Mutational analysis of a minibinder against an actinomycete glutaredoxin domain-containing protein

The target was a glutaredoxin domain-containing protein from Actinomycetes.

Target sequence: MVAPRMRTVPVAIYGHRWCGITQLIRRALDRAGIGYDYVDLDEHPSVYSRLEALTSGRLRTPVVHIDGEWLMEPSLRQVQAVLARHGVRL

Starting binder sequence: MPKKLKGLSVKELAKKLEKLFRKEVKETKKAFKELAKETGGLSKSDFREDVKIFLSNGQEAFIKAAGLGKSKRKKFEKEARKIRRRIIAEL

A model of the two together, with the target as the first chain:
């Protein structure tokens, strides 16, 4: 039985459903029982446009936001490290 | 996602799809291997399932972005399924 997701810190993932890295990050968080919001950029073009503007057209997805820290196209190691600083273990 | 998919032939769309898929799988496999070393939390079967998921989603995204009509969509789906099966078999 999979444990219910629990939100210990605010986590949001902005990405595409066809992106392998995004899928891998989501599975890792799901497996660890860590709650997050997922924003599908193909279904939310205004959010995509805003991220493009904020990055001056240099947006690289996925974008992961963890409790005030913004990661653009992070490795899984980078996501783990940021979560660990907030007391969350993958 | 490649831009400006509207107006492309089924052959052109399939070629772009395969290029995207192989790039995504290559990068994801690299990331999976790094995660497996560090945590041991994700199995190879989890990785295969994730590949199936994002490739299926990618096919769906291409169809939507290209605005394919019924006949062209059917032809594209047939080619896309072949591509996905081949890539998964190579895992």
């Amino acid at each position: 039985m999979v444990a219910p997701r629990m939100r210990t810190v605010p986590v949001a993932i902005y990405g595409h459903r066809w992106c392998g890295i995004t899928q891998l990050i989501r599975r890792a968080l799901d497996r660890a029982g860590i709650g997050y919001d997922y924003v599908d950029l193909d279904e939310h073009p205004s959010v995509y446009s805003r991220l493009e503007a904020l990055t001056s057209g240099r947006l690289r997805t996925p974008v992961v936001h963890i409790d005030g820290e913004w990661l653009m196209e992070p490795s899984l190691r980078q996501v783990q490290a940021v979560l660990a600083r907030h007391g969350v273990r993958l | 996602m490649p831009k400006k998919l509207k107006g492309l032939s089924v052959k052109e769309l399939a070629k772009k799809l395969e290029k995207l898929f192989r790039k995504e799988v290559k990068e994801t496999k690299k990331a999976f291997k790094e995660l497996a070393k560090e945590t041991g939390g994700l199995s190879k079967s989890d990785f295969r399932e994730d590949v199936k998921i994002f490739l299926s989603n990618g096919q769906e995204a291409f169809i939507k972005a290209a605005g394919l009509g019924k006949s062209k969509r059917k032809k594209f789906e047939k080619e896309a399924r072949k591509i996905r099966r081949r890539i998964i078999a190579e895992l």

All structures and outcomes described here are computational predictions, and none was checked by experiment.

Step 1 introduced D50→T and F54→V into helix 2 of the binder. D50 had hydrogen-bonded to target Q23 and formed a salt bridge with R27, while F54 had rested on target W18, C19 and G20. The predicted effect on binding was favorable, and the variant became the incumbent. T50 packed against target Q23 and L24, and V54 added Q23 to the contacts of F54. Compact, branched side chains may fit the start of this target helix well enough to outweigh the lost polar bonds.

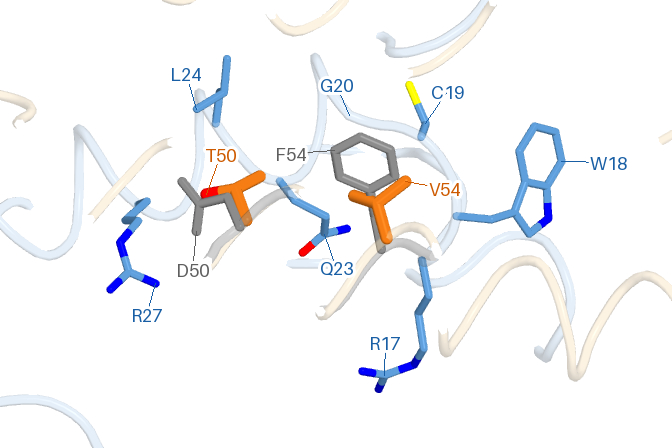
D50→T and F54→V beside target W18, G20, Q23, L24 and R27, with old side chains gray, new ones orange and target residues blue. These views use one predicted model apiece and draw its polar contacts as dashes; only those that persist from model to model count as bonds in the text.

Step 2 placed G41→D and L42→A in the binder loop, where G41 had grazed target R31 and L42 had packed against R27 and A28. The binder bearing both mutations was predicted to engage the target far less tightly than the incumbent. Neither new residue made a stable contact. Alanine probably could not fill the space left by leucine, and replacing glycine may have strained the loop.

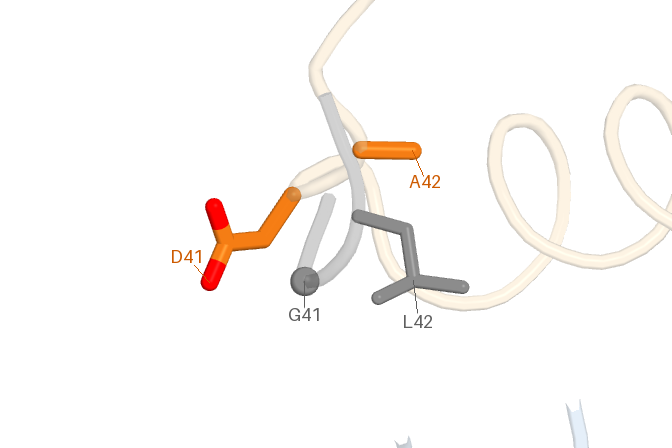
G41→D and L42→A, with the old binder overlaid on the new pose and no target residue near enough to be drawn.

Step 3 combined A31→M in helix 1 with N57→Y in helix 2. Binder A31 had lightly touched target I21, L24 and L76, while N57 had packed on R17 and W18 and hydrogen-bonded to the R17 backbone. Per the model, binding moved downward relative to the incumbent. M31 packed on target I21 and L24, and Y57 hydrogen-bonded to R17 but lacked the backbone bond. That loss, or the loss of the salt bridge from binder E38 to target R77, may have contributed.

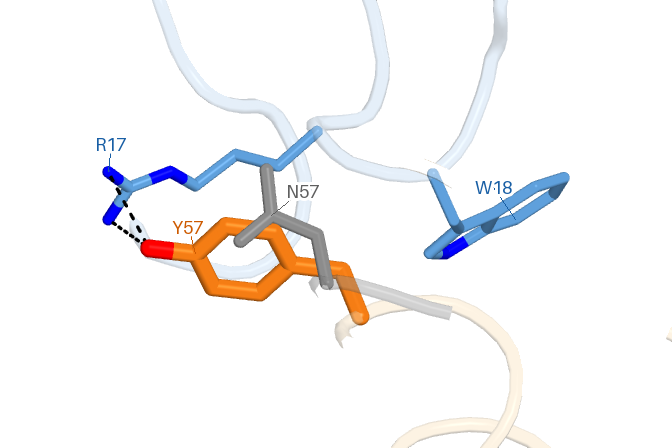
N57→Y beside target R17 and W18.

Step 4 paired V54→D with N57→S, replacing binder residues that together had covered target R17 through G20 and Q23. The computed effect on binding was strongly unfavorable. The variant could not be placed reliably on the target, so its contacts were unknown. Burying a carboxylate at binder position 54 would probably be costly, and serine may be too short to reach the target R17 backbone.

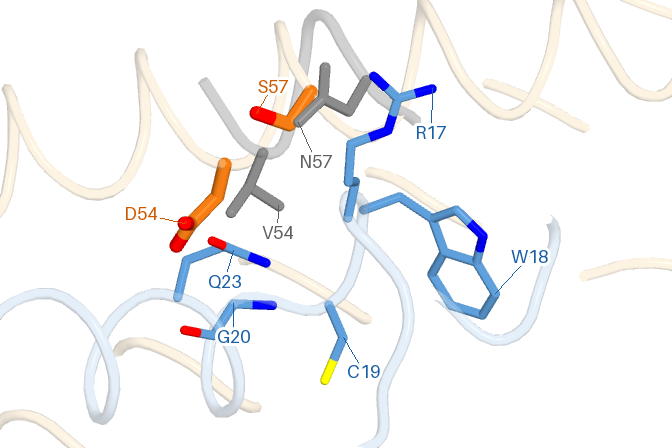
V54→D and N57→S beside target R17, W18, C19, G20 and Q23.

Step 5 tested F32→L with N57→L. Binder F32 had only brushed target L24, whereas N57 had bonded to the target R17 backbone. This binder was predicted to engage the target much less tightly than the incumbent, and its position was uncertain. Leucine resembles asparagine in size but has no side-chain hydrogen-bonding group, a plausible cause, although F32→L could also have disturbed the binder's own packing.

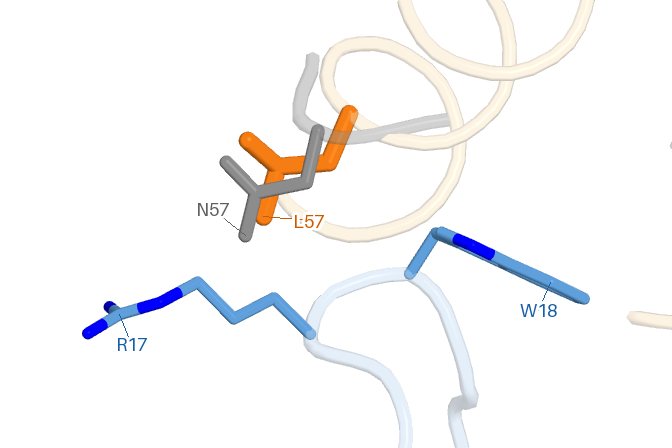
N57→L beside target R17 and W18.

Step 6 made E34→S and L42→M. Binder E34 had lacked a persistent target contact, and L42 had lain against target R27 and A28. Modelled binding fell below that of the incumbent. S34 grazed target R77, while M42 retained the leucine's partners and added L24. The contacts did not explain the decline.

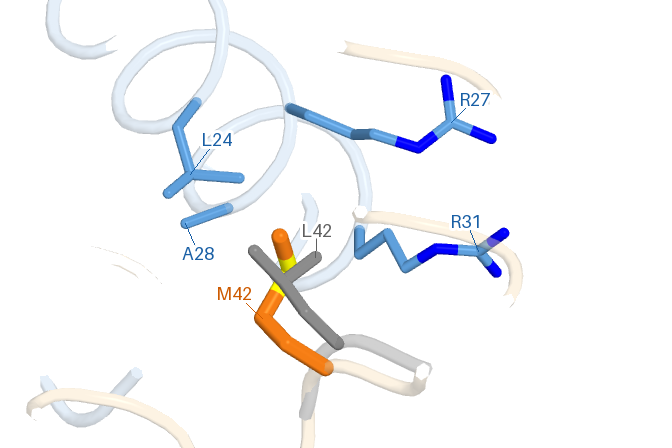
L42→M beside target L24, R27, A28 and R31.

Step 7 introduced E24→D and E34→Y into helix 1. Binder E24 had packed on target C19 and hydrogen-bonded to the G20 backbone, while E34 had no stable partner. The predicted effect was strongly unfavorable, and no dependable arrangement of the complex emerged. Aspartate is one methylene shorter than glutamate and may have fallen short of target G20, though the tyrosine could also have been responsible.

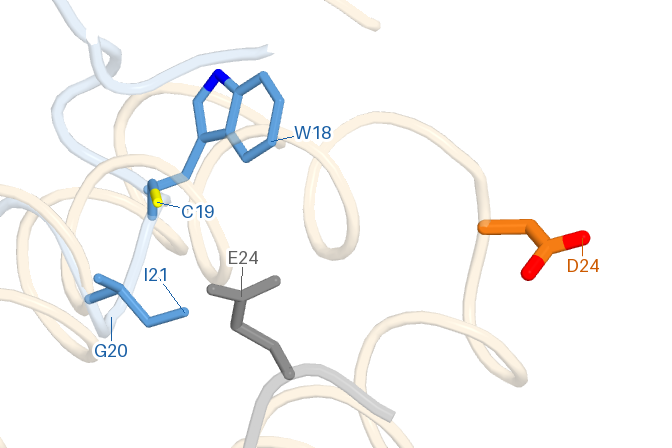
E24→D beside target W18, C19, G20 and I21, with the variant overlaid on the earlier pose.

Step 8 combined G41→A with D46→F. Binder G41 had made marginal contact with target R31, and D46 in helix 2 had formed salt bridges with both R27 and R31. The resulting binder was expected to engage the target far less tightly than the incumbent, and its placement was unreliable. Phenylalanine cannot balance the charge of two arginines, which offered a likely explanation alongside the loss of the flexible glycine.

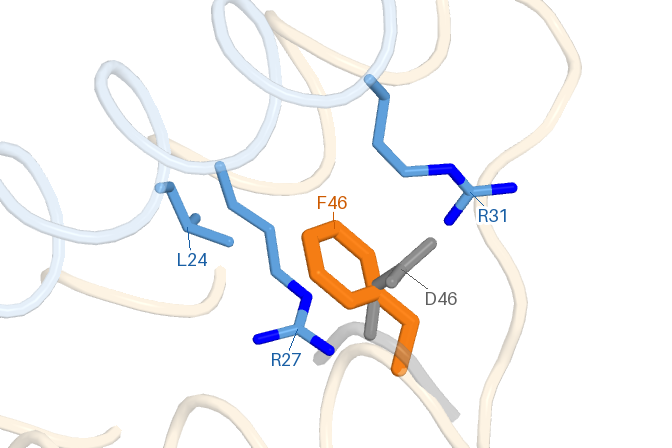
D46→F beside target L24, R27 and R31, with the variant overlaid on the earlier pose.

Step 9 placed E49→T and V54→N in helix 2. Binder E49 had skimmed target R27, and V54 had packed on W18, C19, G20 and Q23. Per the model, binding dropped sharply relative to the incumbent, with no well-defined complex. Together with step 4, this suggested that binder position 54 tolerates polar groups poorly, even uncharged ones, although each step included a second mutation.

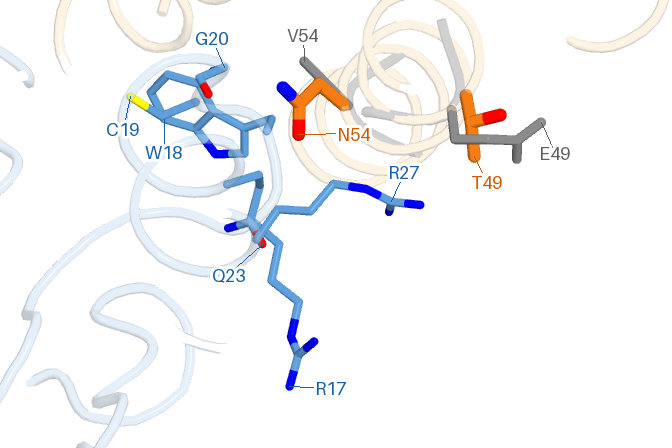
E49→T and V54→N beside target W18, C19, G20, Q23 and R27, with the variant overlaid on the earlier pose.

Step 10 paired A31→R with L42→H. Binder A31 had sat loosely beside target I21, L24 and L76, and L42 had packed on R27 and A28. The computed effect on binding was strongly unfavorable. R31 of the binder reached target I21 and the P74 backbone, but H42 only grazed target R31 and L76, and the E38 salt bridge to target R77 disappeared. Poorer loop packing and added positive charge near an arginine-rich surface were both plausible causes.

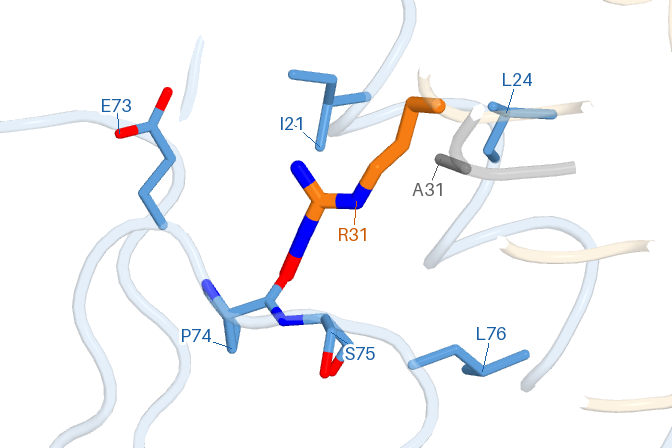
A31→R beside target I21, L24, P74, S75 and L76.

Step 11 made L20→F and T28→V in helix 1. Binder L20 had been without a steady target contact since step 1, and T28 had rested on target G20 and L24. The binder bearing this pair was predicted to engage the target more tightly than the incumbent, which it replaced. F20 packed on target W18 and V28 kept the threonine's contacts, although binder V54 lost W18 and C19. An aromatic partner for the tryptophan and removal of a hydroxyl from a nonpolar contact may both have helped.

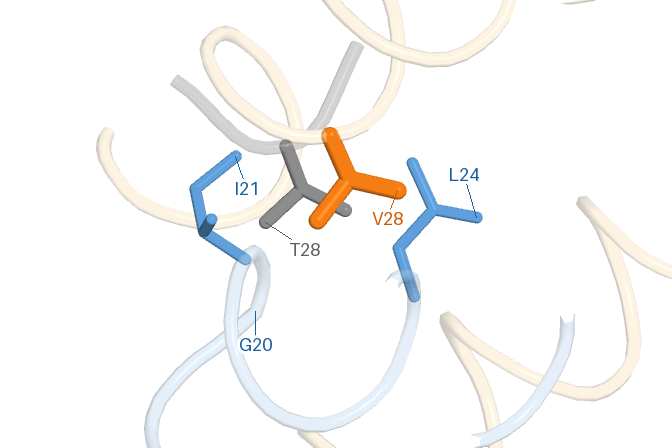
T28→V beside target G20, I21 and L24.

Step 12 introduced N57→H and A61→L into helix 2. Both original residues had packed on target W18, and N57 had also contacted R17 and bonded to its backbone. Modelled binding moved downward from the incumbent. H57 and L61 preserved the packing, but the hydrogen bond was absent. This again pointed to a role for the asparagine amide, though crowding by leucine remained possible.

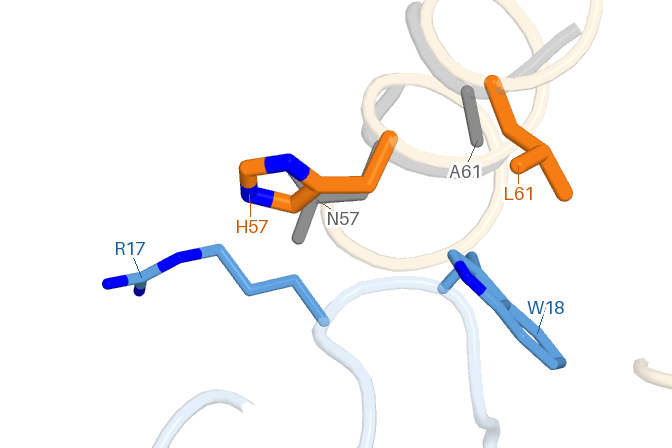
N57→H and A61→L beside target R17 and W18.

Step 13 tested E24→Q with E38→D. Binder E24 had hydrogen-bonded to the target G20 backbone, and loop residue E38 had only lightly touched R77 and Q80 in the incumbent. The predicted effect on binding was essentially null, and the incumbent was retained. Q24 kept the backbone bond, and D38 formed a salt bridge with target R77. Considered with step 7, this suggested that reach matters more than charge at binder position 24.

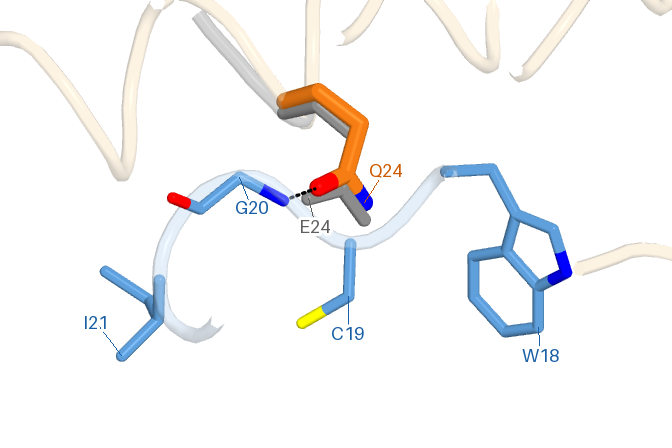
E24→Q beside target W18, C19, G20 and I21.

Step 14 combined F20→K with A61→R, at two binder positions that had packed on target W18. This binder was predicted to engage the target far less tightly than the incumbent. R61 still touched the tryptophan, but K20 had no stable partner. Binder M1 also lost target W18, and E24 and V28 lost G20. Two long, charged side chains probably disrupted the nonpolar enclosure of the tryptophan and displaced helix 1.

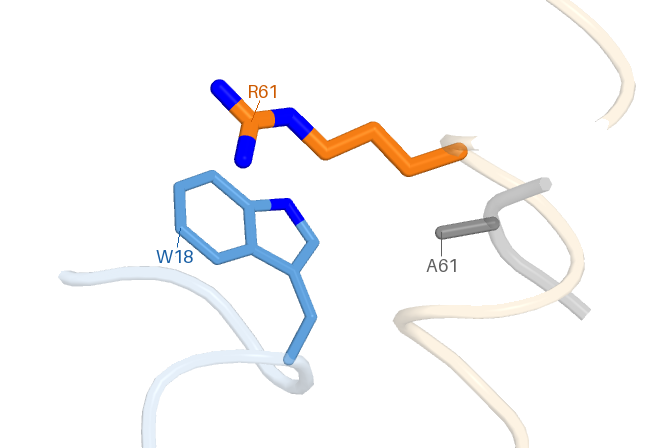
A61→R beside target W18.

Step 15 placed A31→N and L35→V in helix 1. Binder A31 had brushed target I21, L24 and L76, and L35 had packed on L76. Per the model, binding moved upward, and the variant became the incumbent. N31 packed on target I21, S75 and L76 and hydrogen-bonded to the L76 backbone, while V35 touched both L76 and R77. The amide may have satisfied an exposed backbone group at the start of a target helix, with the smaller valine allowing a closer approach.

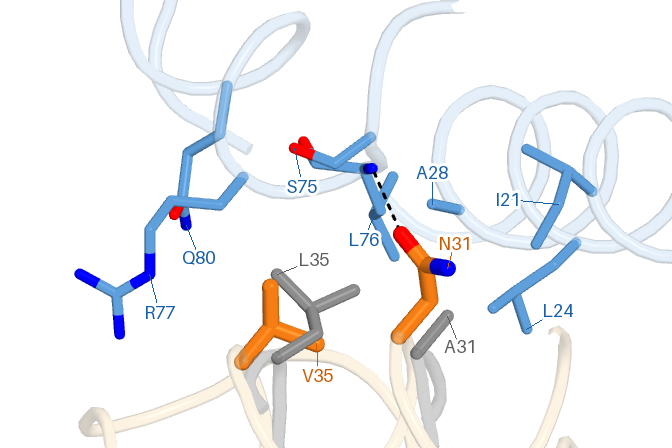
A31→N and L35→V beside target I21, L24, S75, L76 and R77.

Step 16 paired D46→Q with N57→E. Binder D46 had formed salt bridges with target R27 and R31, and N57 had hydrogen-bonded to R17, including its backbone. The computed effect was strongly unfavorable, and the binder could not be positioned with confidence. Glutamine lacks the charge for salt bridges, and glutamate cannot donate a hydrogen bond as asparagine does, so two polar anchors may have been lost together.

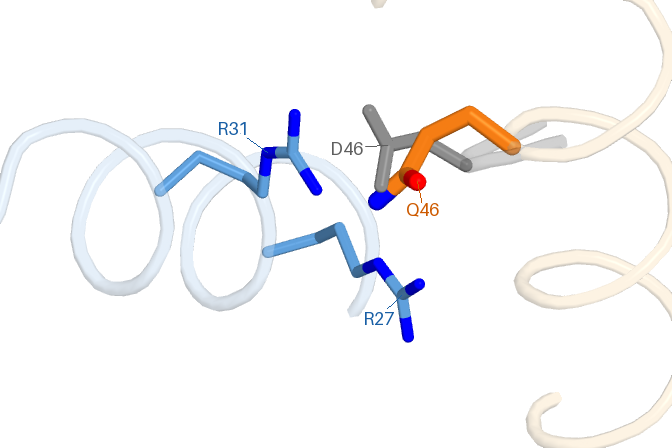
D46→Q beside target R27 and R31, with the variant overlaid on the earlier pose.

Step 17 made N31→W and I53→Q. Binder N31 had packed on target I21, S75 and L76 and bonded to the L76 backbone, while I53 had packed on Q23. The binder bearing these mutations was expected to engage the target less tightly than the incumbent. W31 extended to target L24 and I25 and bonded to the P74 backbone instead. Q53 hydrogen-bonded to target R27, which lost its salt bridge with binder D46. The broader packing apparently did not compensate for the displaced polar interactions.

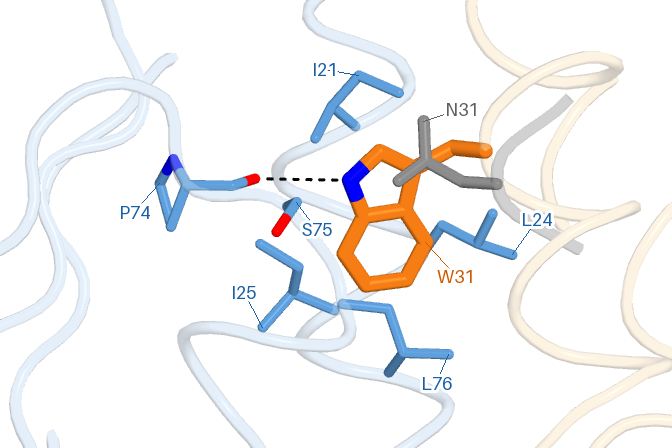
N31→W beside target I21, L24, I25, P74, S75 and L76.

Step 18 introduced M1→I and D46→G. Binder M1 had rested on target W18, and D46 had paired with R27 and R31. Modelled binding fell far below that of the incumbent, and no trustworthy pose was obtained. Glycine removed the carboxylate and may have destabilized helix 2. All variants lacking D46 fared similarly, which implicated its salt bridges, although it was never mutated alone.

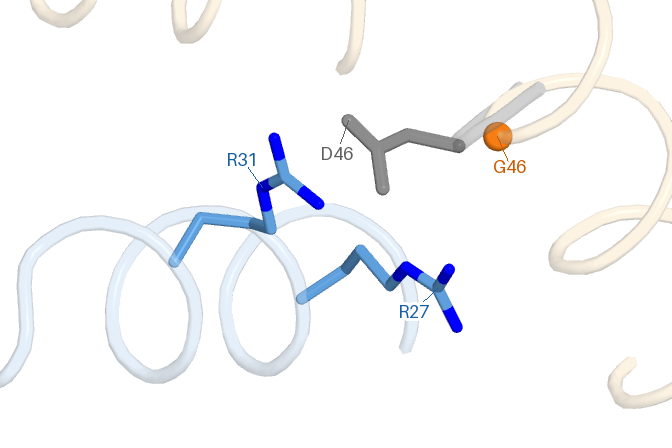
D46→G beside target R27 and R31, with the variant overlaid on the earlier pose.

The best design overall came from step 15 and carried L20→F, T28→V, A31→N, L35→V, D50→T and F54→V. Its interface was modelled with confidence, and it was predicted to bind far better than the starting design. Because the mutations entered in pairs, their individual contributions were unresolved.

Final binder sequence: MPKKLKGLSVKELAKKLEKFFRKEVKEVKKNFKEVAKETGGLSKSDFRETVKIVLSNGQEAFIKAAGLGKSKRKKFEKEARKIRRRIIAEL

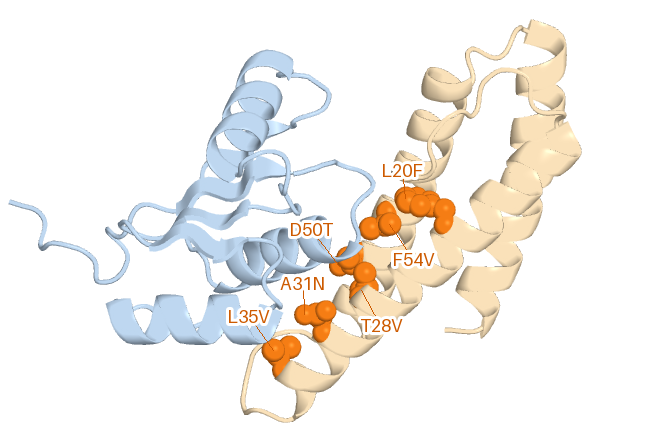
The final complex, with the target pale blue, the binder pale orange and side chains differing from the start shown as orange spheres.

The predictions favored a nonpolar enclosure for target W18, supplied by binder M1, F20 and A61, and compact branched residues against target G20, Q23 and L24, supplied by V28, T50 and V54. They also favored leucine at binder position 42 against target L24, R27 and A28, and valine at 35 against L76 and R77. The preferred polar anchors were binder D46 for target R27 and R31, N57 for the R17 backbone, N31 for the L76 backbone, and glutamate or glutamine at 24 for the G20 backbone. Binder E38 and E60 added salt bridges to target R77 and R17. On this evidence, a binder should avoid positive charges around target W18 and, at its own positions, aspartate or asparagine at 54, bulky residues at 31, a shortened side chain at 24, and replacement of L42, D46 or N57.